# Shaping a minibinder against odorant-binding protein 57d

The target is odorant-binding protein 57d from fruit flies of the melanogaster group. The binder, a helical protein of 77 residues, sits against a site built from helices and loops, where aromatic and aliphatic side chains mix with charged ones.

Target sequence: MRSNSEFYDPCPHTNGIDEDEAEAVFRDWPAYLSLSSVNRTHKCYVICIFQYYNIVSTSGEITLEKYYDSGVIDEFAVAPKINRCRYEFRKEEDFCERMFAVFNCLRQELLMSS

Starting binder sequence: MTIVEMFKEWSKANKAFLKKYDKGEDPKEEREKLVKAVVKIIKEAKETGSGEAFQYLILAKLMTPPEVYEEAKKRAQ

Modelled complex:
Amino acid sequence: MRSNSEFYDPCPHTNGIDEDEAEAVFRDWPAYLSLSSVNRTHKCYVICIFQYYNIVSTSGEITLEKYYDSGVIDEFAVAPKINRCRYEFRKEEDFCERMFAVFNCLRQELLMSS
Amino acid sequence: MTIVEMFKEWSKANKAFLKKYDKGEDPKEEREKLVKAVVKIIKEAKETGSGEAFQYLILAKLMTPPEVYEEAKKRAQ
């Protein structure tokens, strides 16, 4: 029974982590984007969330076109950074590791002054 | 106010914050505005539980500077 949940999340079961662990990972994730100690299971969990909510496609594409088209995300500010980050990690064969690294790279790019 | 409108306000605040930050200026007012914008999105996603609201929350989590997002989380508790 979900007595206090505000949203449905199928990804803990998909990735073999219990719901308390999943809640902690999701709650804390933005603060730890650059941590090399984040384990693969947690990376897979985060990417599963992105896929479930259609931010990442099944092929690993980052699908933001509707946000670009509506103007809620500035395409000229964001798309080149995504492309640069995808290129940087193109040789990482593990899907979870690659996509997590891409998003970590993107966040760092968005925070950089130059 | 809709979640889309909240996210548009977030986007504007985030751009203004990063612009001042990039110039080496003190973004104090912009930071506060951005924190408040994130708080609205967090609360809306929590109150509605909708997939659309959560989708925008995930984007805000991804694209908001970590210090700002963590402050907003604390305020939204």

All structures and binding changes are computed, not measured, and reflect how a structure prediction model rates each variant's interface. Each round mutates the current lead, the best design so far, and is compared with it.

## Helices 1 and 2

What does D22->N, in binder helix 1, do?

Prediction: It is expected to help, and N22 is carried forward. The aspartate only grazes target M112, whereas the asparagine hydrogen-bonds to the backbone of target S113. Binder K61 also gains a bond to target W29 while binder T64 loses one to target R107, so the cause is hard to isolate.

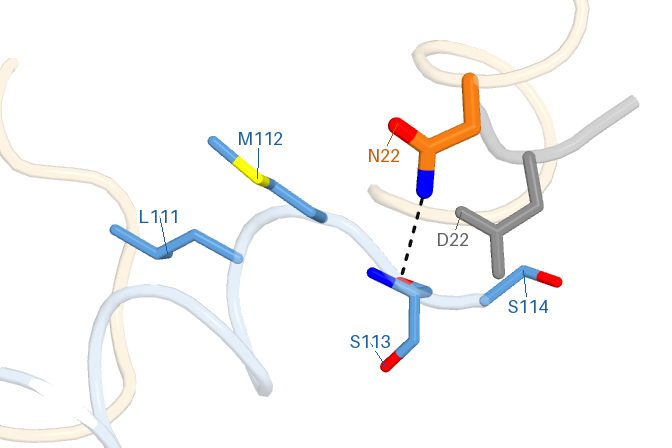
D22->N near target L111, M112, S113 and S114, with the old side chain gray, the new one orange and target residues blue. These views use one predicted model apiece and draw its polar contacts as dashes; the text goes by what most predictions agree on, which may be fewer bonds.

How does K46->Q, in helix 2, fare?

Prediction: Computed binding is about the same, and the lead stays. Neither side chain makes steady contact with the target, which probably explains the indifference.

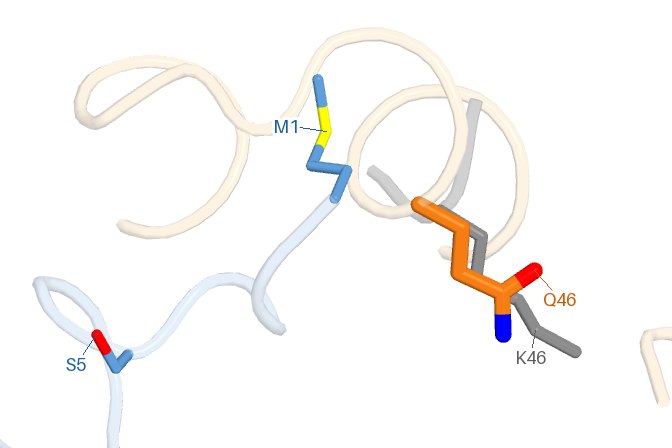
K46->Q with target M1 and S5.

## Helix 3 and the turn into helix 4

What follows from L59->E + P66->R, in helices 3 and 4?

Prediction: The pair is predicted to be very damaging and is dropped. In the lead, binder L59 rests against target I55 and Y67, and binder P66 against target A31 and R107. The mutant cannot be placed reliably. Burying a charge at 59 is a plausible cause, but this round cannot separate the two mutations.

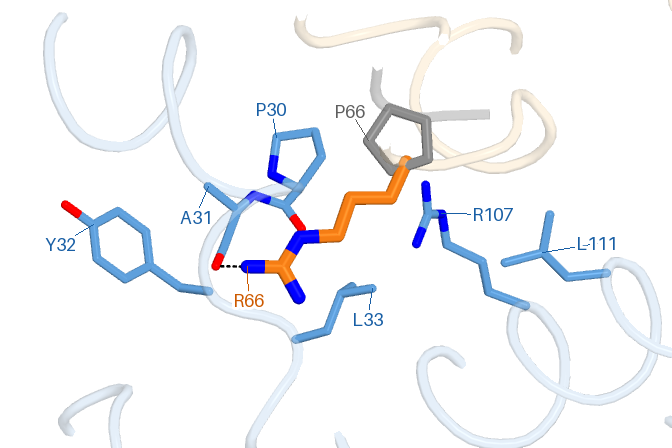
P66->R with target A31, Y32, R107 and L111.

What about T64->I, in the loop after helix 3?

Prediction: It is computed to be unfavorable, so T64 remains. Both side chains only skim target R107, and binder K8 gains a bond to the backbone of target S70. These contacts do not explain the loss.

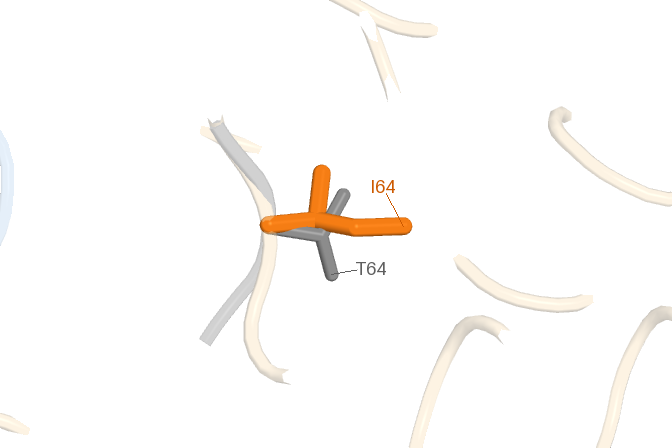
T64->I, with no target residue near enough to show.

How does Q55->F, in helix 3, compare?

Prediction: Predicted binding is far weaker, and Q55 stays. The glutamine lies against target Y53 and hydrogen-bonds to its backbone, as well as to target K66 and Y67. With phenylalanine, the model finds no trustworthy arrangement, probably because the ring cannot supply those polar bonds.

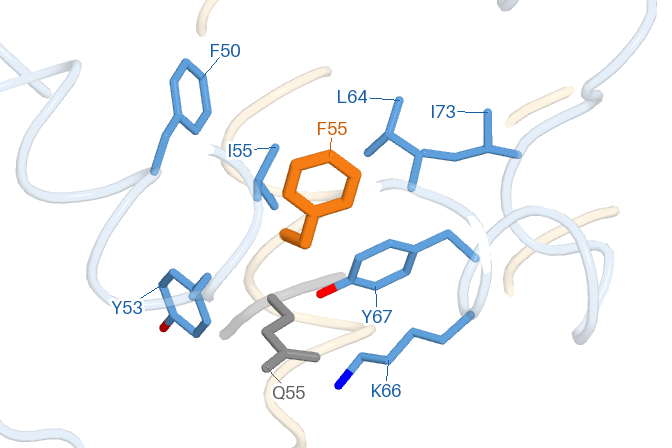
Q55->F with target Y53, I55, K66 and Y67.

What is the effect of L59->A, a turn further along?

Prediction: It is expected to hurt badly and is discarded. Leucine reaches target I55 and Y67, while the alanine variant has no dependable position on the target. A lone methyl group likely leaves this hydrophobic patch underfilled.

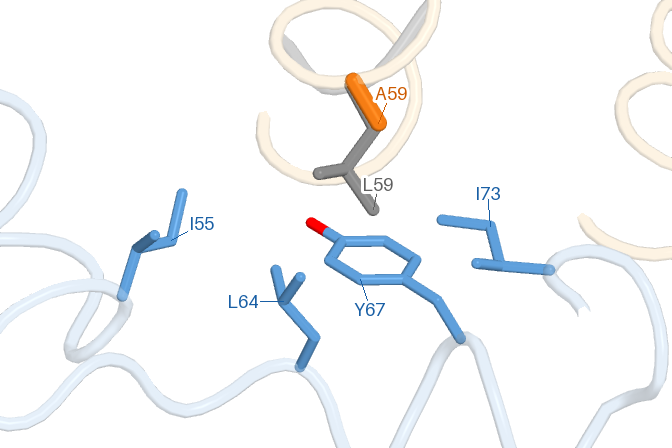
L59->A with target I55, L64, Y67 and I73.

What happens with K61->R, also in helix 3?

Prediction: It is predicted to be tolerated, without gain, so K61 is retained. Lysine hydrogen-bonds to the target backbone at F26 and W29, and arginine does so at F26 and R27. Both lie along target F26, W29 and P30, suggesting that either long, positive side chain suits these backbone carbonyls.

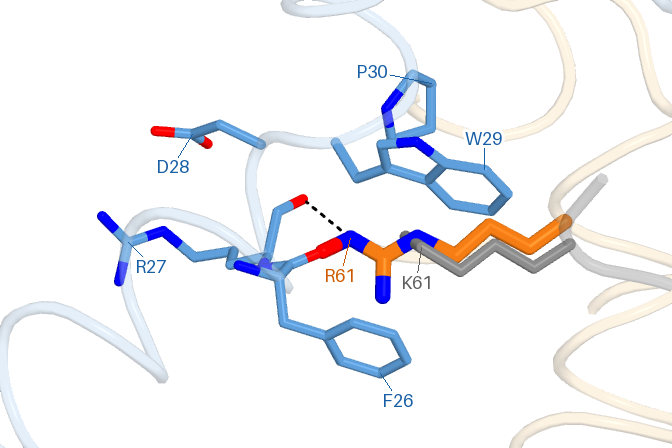
K61->R with target F26, R27, W29 and P30.

How does P66->E, at the start of helix 4, fare?

Prediction: It is computed to be strongly favorable and becomes the current lead. Proline touches target A31 and R107, while glutamate keeps only A31. The backbone of binder T64 regains its bond to target R107, and binder S11 and Q55 lose bonds to target V72 and Y67, respectively. The same shifts accompany K61->R without benefit, so they do not explain the gain. Removing proline's rigid ring may let the adjoining loop settle better.

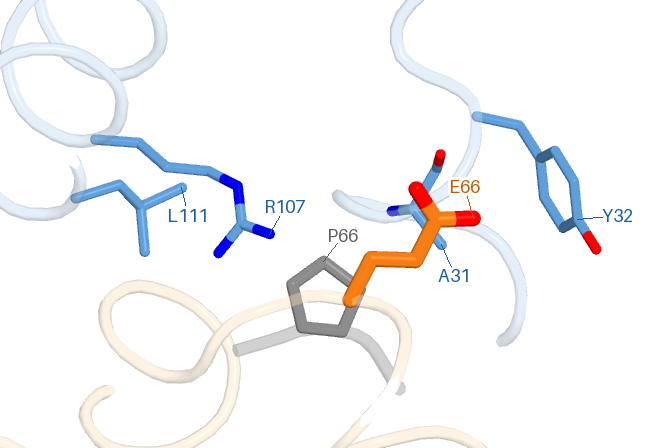
P66->E with target A31, Y32, R107 and L111.

## Helix 1, helix 3 and the loop leading into it

What does G49->K, in the loop before helix 3, do?

Prediction: The computed effect is neutral, and G49 stays. Glycine and lysine alike only brush target E6 and F7, and the added positive charge forms no salt bridge with E6.

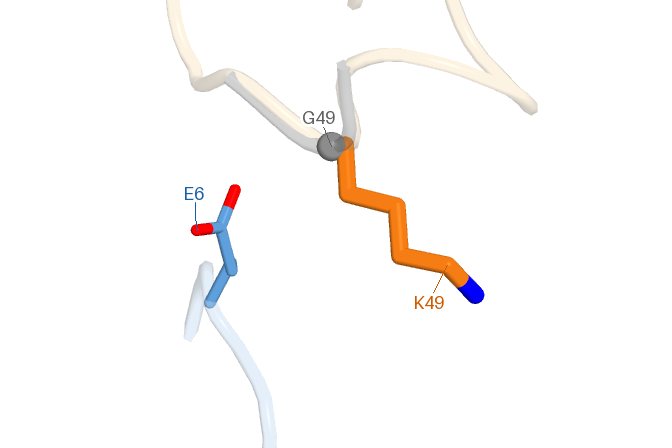
G49->K with target E6.

What about V4->W, early in helix 1?

Prediction: Predicted binding is weaker, so the lead keeps V4. Valine hardly reaches target V72, whereas tryptophan presses against it, and binder S11 and N22 gain bonds to the target backbone. The added contacts leave the decline unexplained.

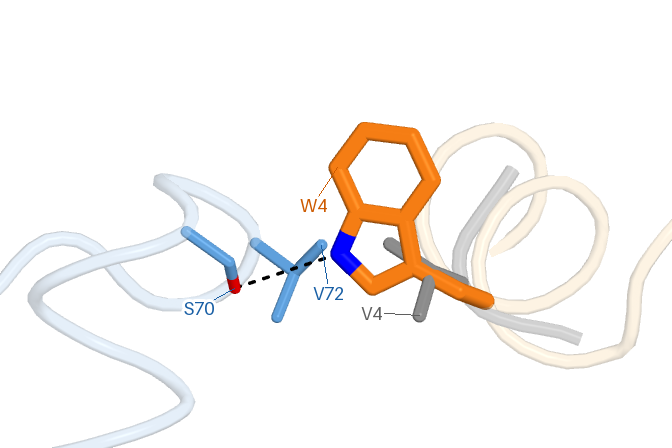
V4->W with target S70 and V72.

How does L59->Y, in helix 3, compare?

Prediction: It is predicted to be severely damaging and is set aside. Leucine's fit against target I55 and Y67 gives way to a complex too uncertain to interpret. Tyrosine's rigid ring and hydroxyl may be too bulky or polar for this space.

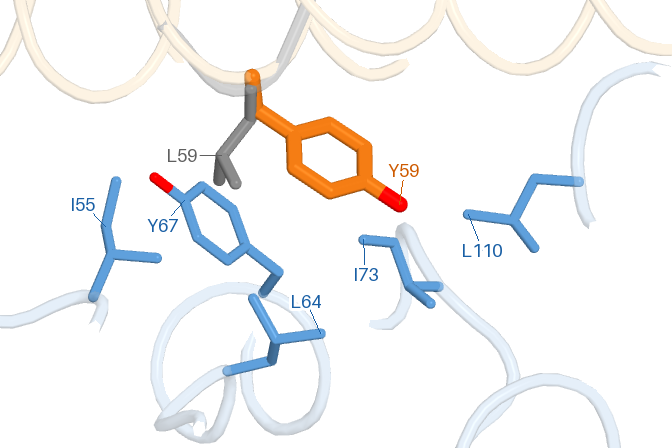
L59->Y with target I55, Y67, I73 and L110.

What is the effect of K19->I, in helix 1?

Prediction: Expected binding is essentially unchanged, and K19 remains. Isoleucine settles against target S114, which lysine only grazes. A small polar residue at the chain's end probably offers little hydrophobic surface to bury.

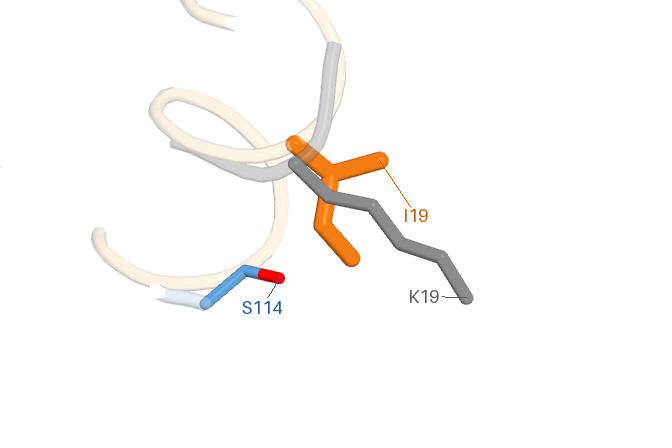
K19->I with target S114.

What happens with L59->M, in helix 3?

Prediction: It is expected to hurt, so L59 stays. Methionine keeps leucine's contacts with target I55 and Y67 and adds target L64, but neighboring binder I58 loses its contact with target I55. The penalty is smaller than with alanine or tyrosine, suggesting that a mid-sized hydrophobic side chain is needed and that leucine's branched shape fits best.

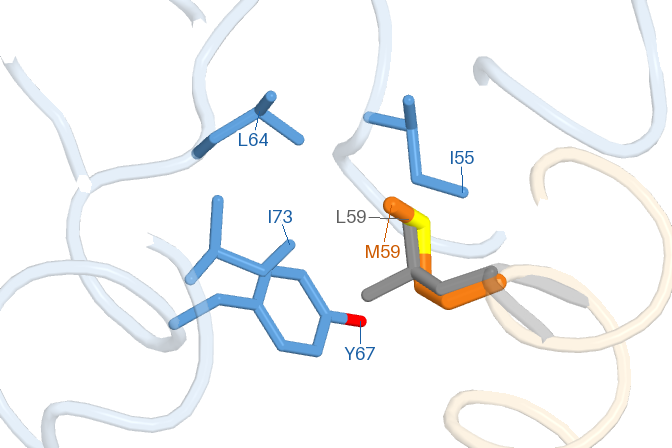
L59->M with target I55, L64, Y67 and I73.

How does Q55->V, on the same helix, fare?

Prediction: It is computed to be highly unfavorable and is not kept. Valine touches target Y53 and Y67 but gives up glutamine's hydrogen bonds to target Y53 and K66. Binder I58 and L59 both lose contact with target I55. As with phenylalanine, nonpolar packing seems unable to replace the amide.

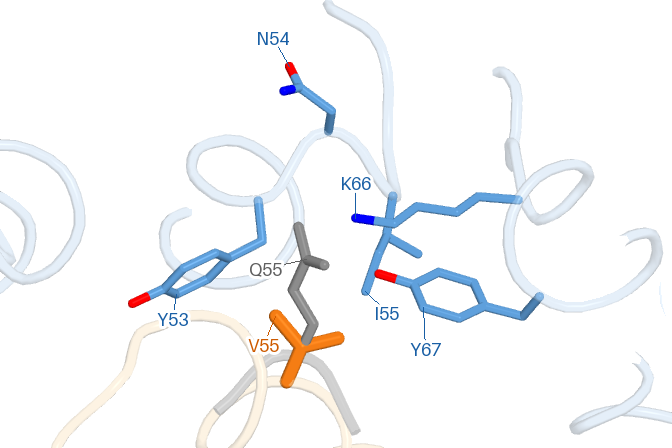
Q55->V with target Y53, I55, K66 and Y67.

What does F7->H, in binder helix 1, do?

Prediction: Predicted binding is much weaker, and the binder keeps F7. Both rings sit against target V72, so the contacts alone do not account for the drop. The more polar histidine may be a poor partner for that nonpolar side chain.

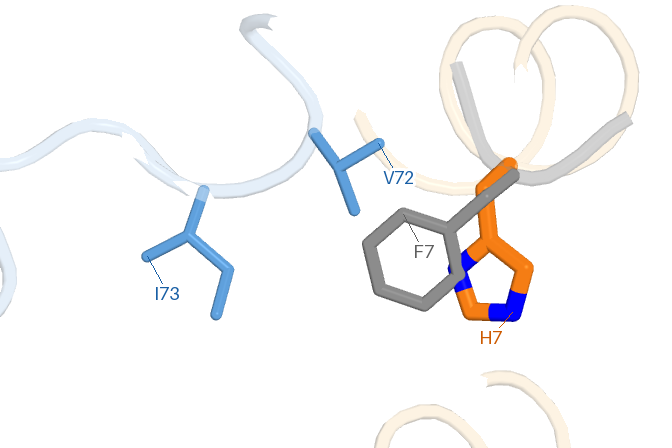
F7->H with target V72 and I73.

## Around the rim of the interface

What follows from G51->K + E66->K, in helices 3 and 4?

Prediction: The pair is predicted to be advantageous, and both enter the current lead. Glycine scarcely meets target Y53, whereas binder K51 lies against target Y52 and Y53 and hydrogen-bonds to the Y52 backbone. Binder K66 keeps the contact with target A31 and adds target Y32. Lysine's long aliphatic stem can suit tyrosine rings, but neither mutation can be credited alone. A negative charge at binder position 66 appears unnecessary.

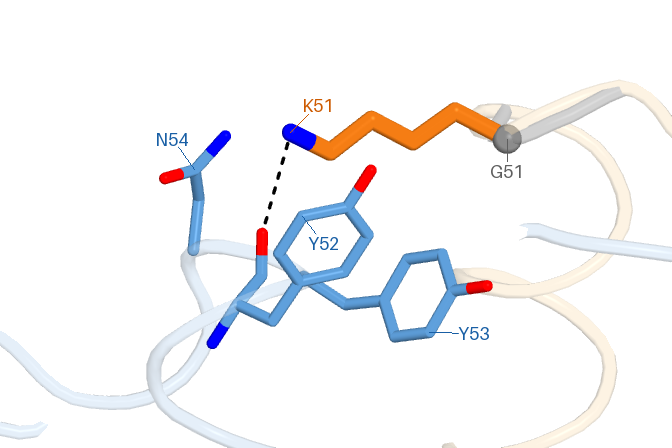
G51->K with target Y52, Y53 and N54.

How does Y69->L, in helix 4, compare?

Prediction: Predicted binding is stronger, and L69 is carried forward. In the current lead, tyrosine has no lasting target contact, while leucine nestles against target P30. Binder L59 also gains packing with target I73, and binder K73 with target R27. The smaller hydrophobic side chain may let the helices seat more closely.

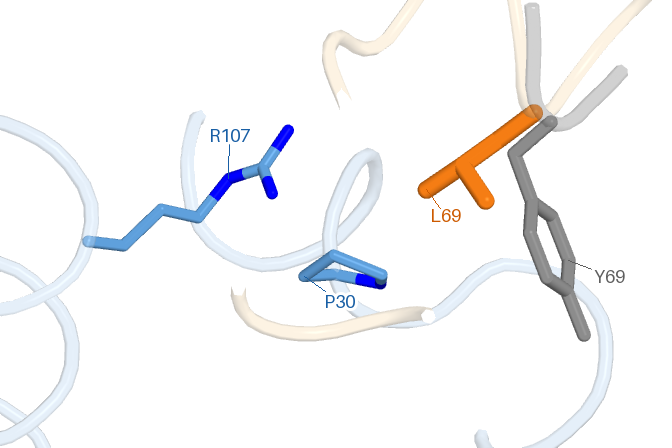
Y69->L with target P30 and R107.

What about K66->H, in binder helix 4?

Prediction: It is computed to make little difference, so lysine stays. Both side chains contact target A31. Binder K73 loses its salt bridge to target D28 but also its close approach to the like charge of target R27, and these changes may offset each other.

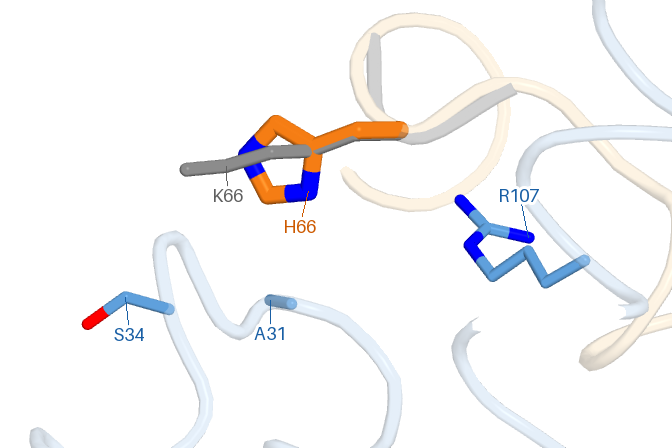
K66->H with target A31, S34 and R107.

What is the effect of N22->E, in helix 1?

Prediction: It is predicted to be tolerated but brings no gain, and N22 remains. Asparagine here bonds to the backbone of target L111 and M112, while glutamate only skims target M112 through S114. New packing of binder L69 and E70 against target A31 and Y32, respectively, may compensate. Simple removal of charge is thus an unlikely explanation for the D22->N result.

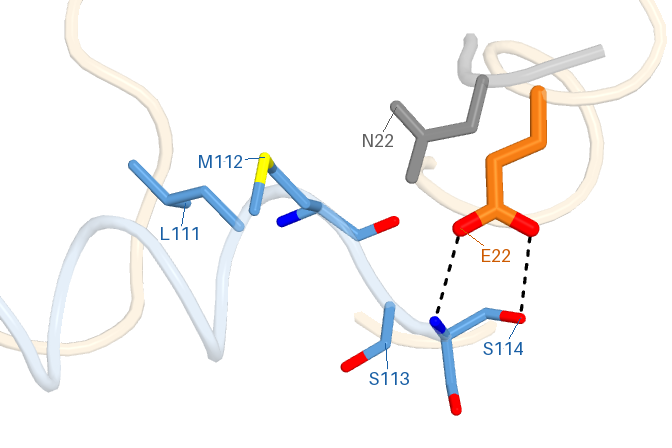
N22->E with target L111, M112, S113 and S114.

## The whole interface

The best design carries D22->N + G51->K + P66->K + Y69->L. Its predicted binding is far stronger than the starting binder's, and its interface is modelled with confidence.

Best binder sequence: MTIVEMFKEWSKANKAFLKKYNKGEDPKEEREKLVKAVVKIIKEAKETGSKEAFQYLILAKLMTPKEVLEEAKKRAQ

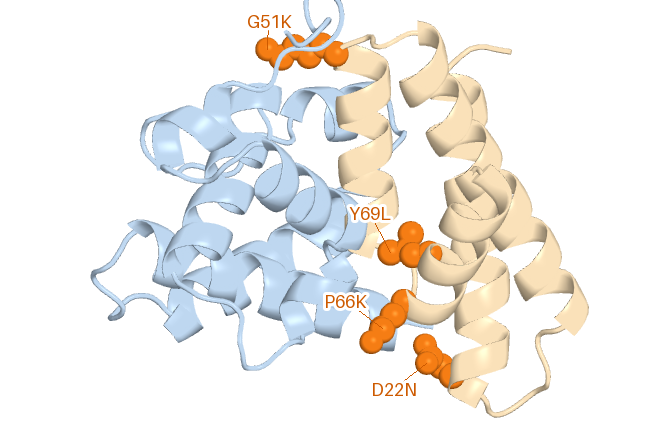
The whole complex, with the target pale blue, the binder pale orange and side chains that differ from the start as orange spheres.

The predictions favor a binder anchored by helix 3, with leucine at 59 against target I55, Y67 and I73, and glutamine at 55 bonding to target Y53 and K66. Helix 1 contributes a nonpolar ring at 7 against target V72. Binder F54, I58, L62 and M63 extend the hydrophobic contact, though no round tests them, and either lysine or arginine serves at 61.

At the rim, the predictions favor asparagine over aspartate at binder position 22, leucine at 69 and a polar replacement for proline at 66. Lysine at 51 is supported only as part of a pair. They disfavor shrinking or reshaping L59, making 55 nonpolar, and placing histidine at 7, tryptophan at 4 or isoleucine at 64.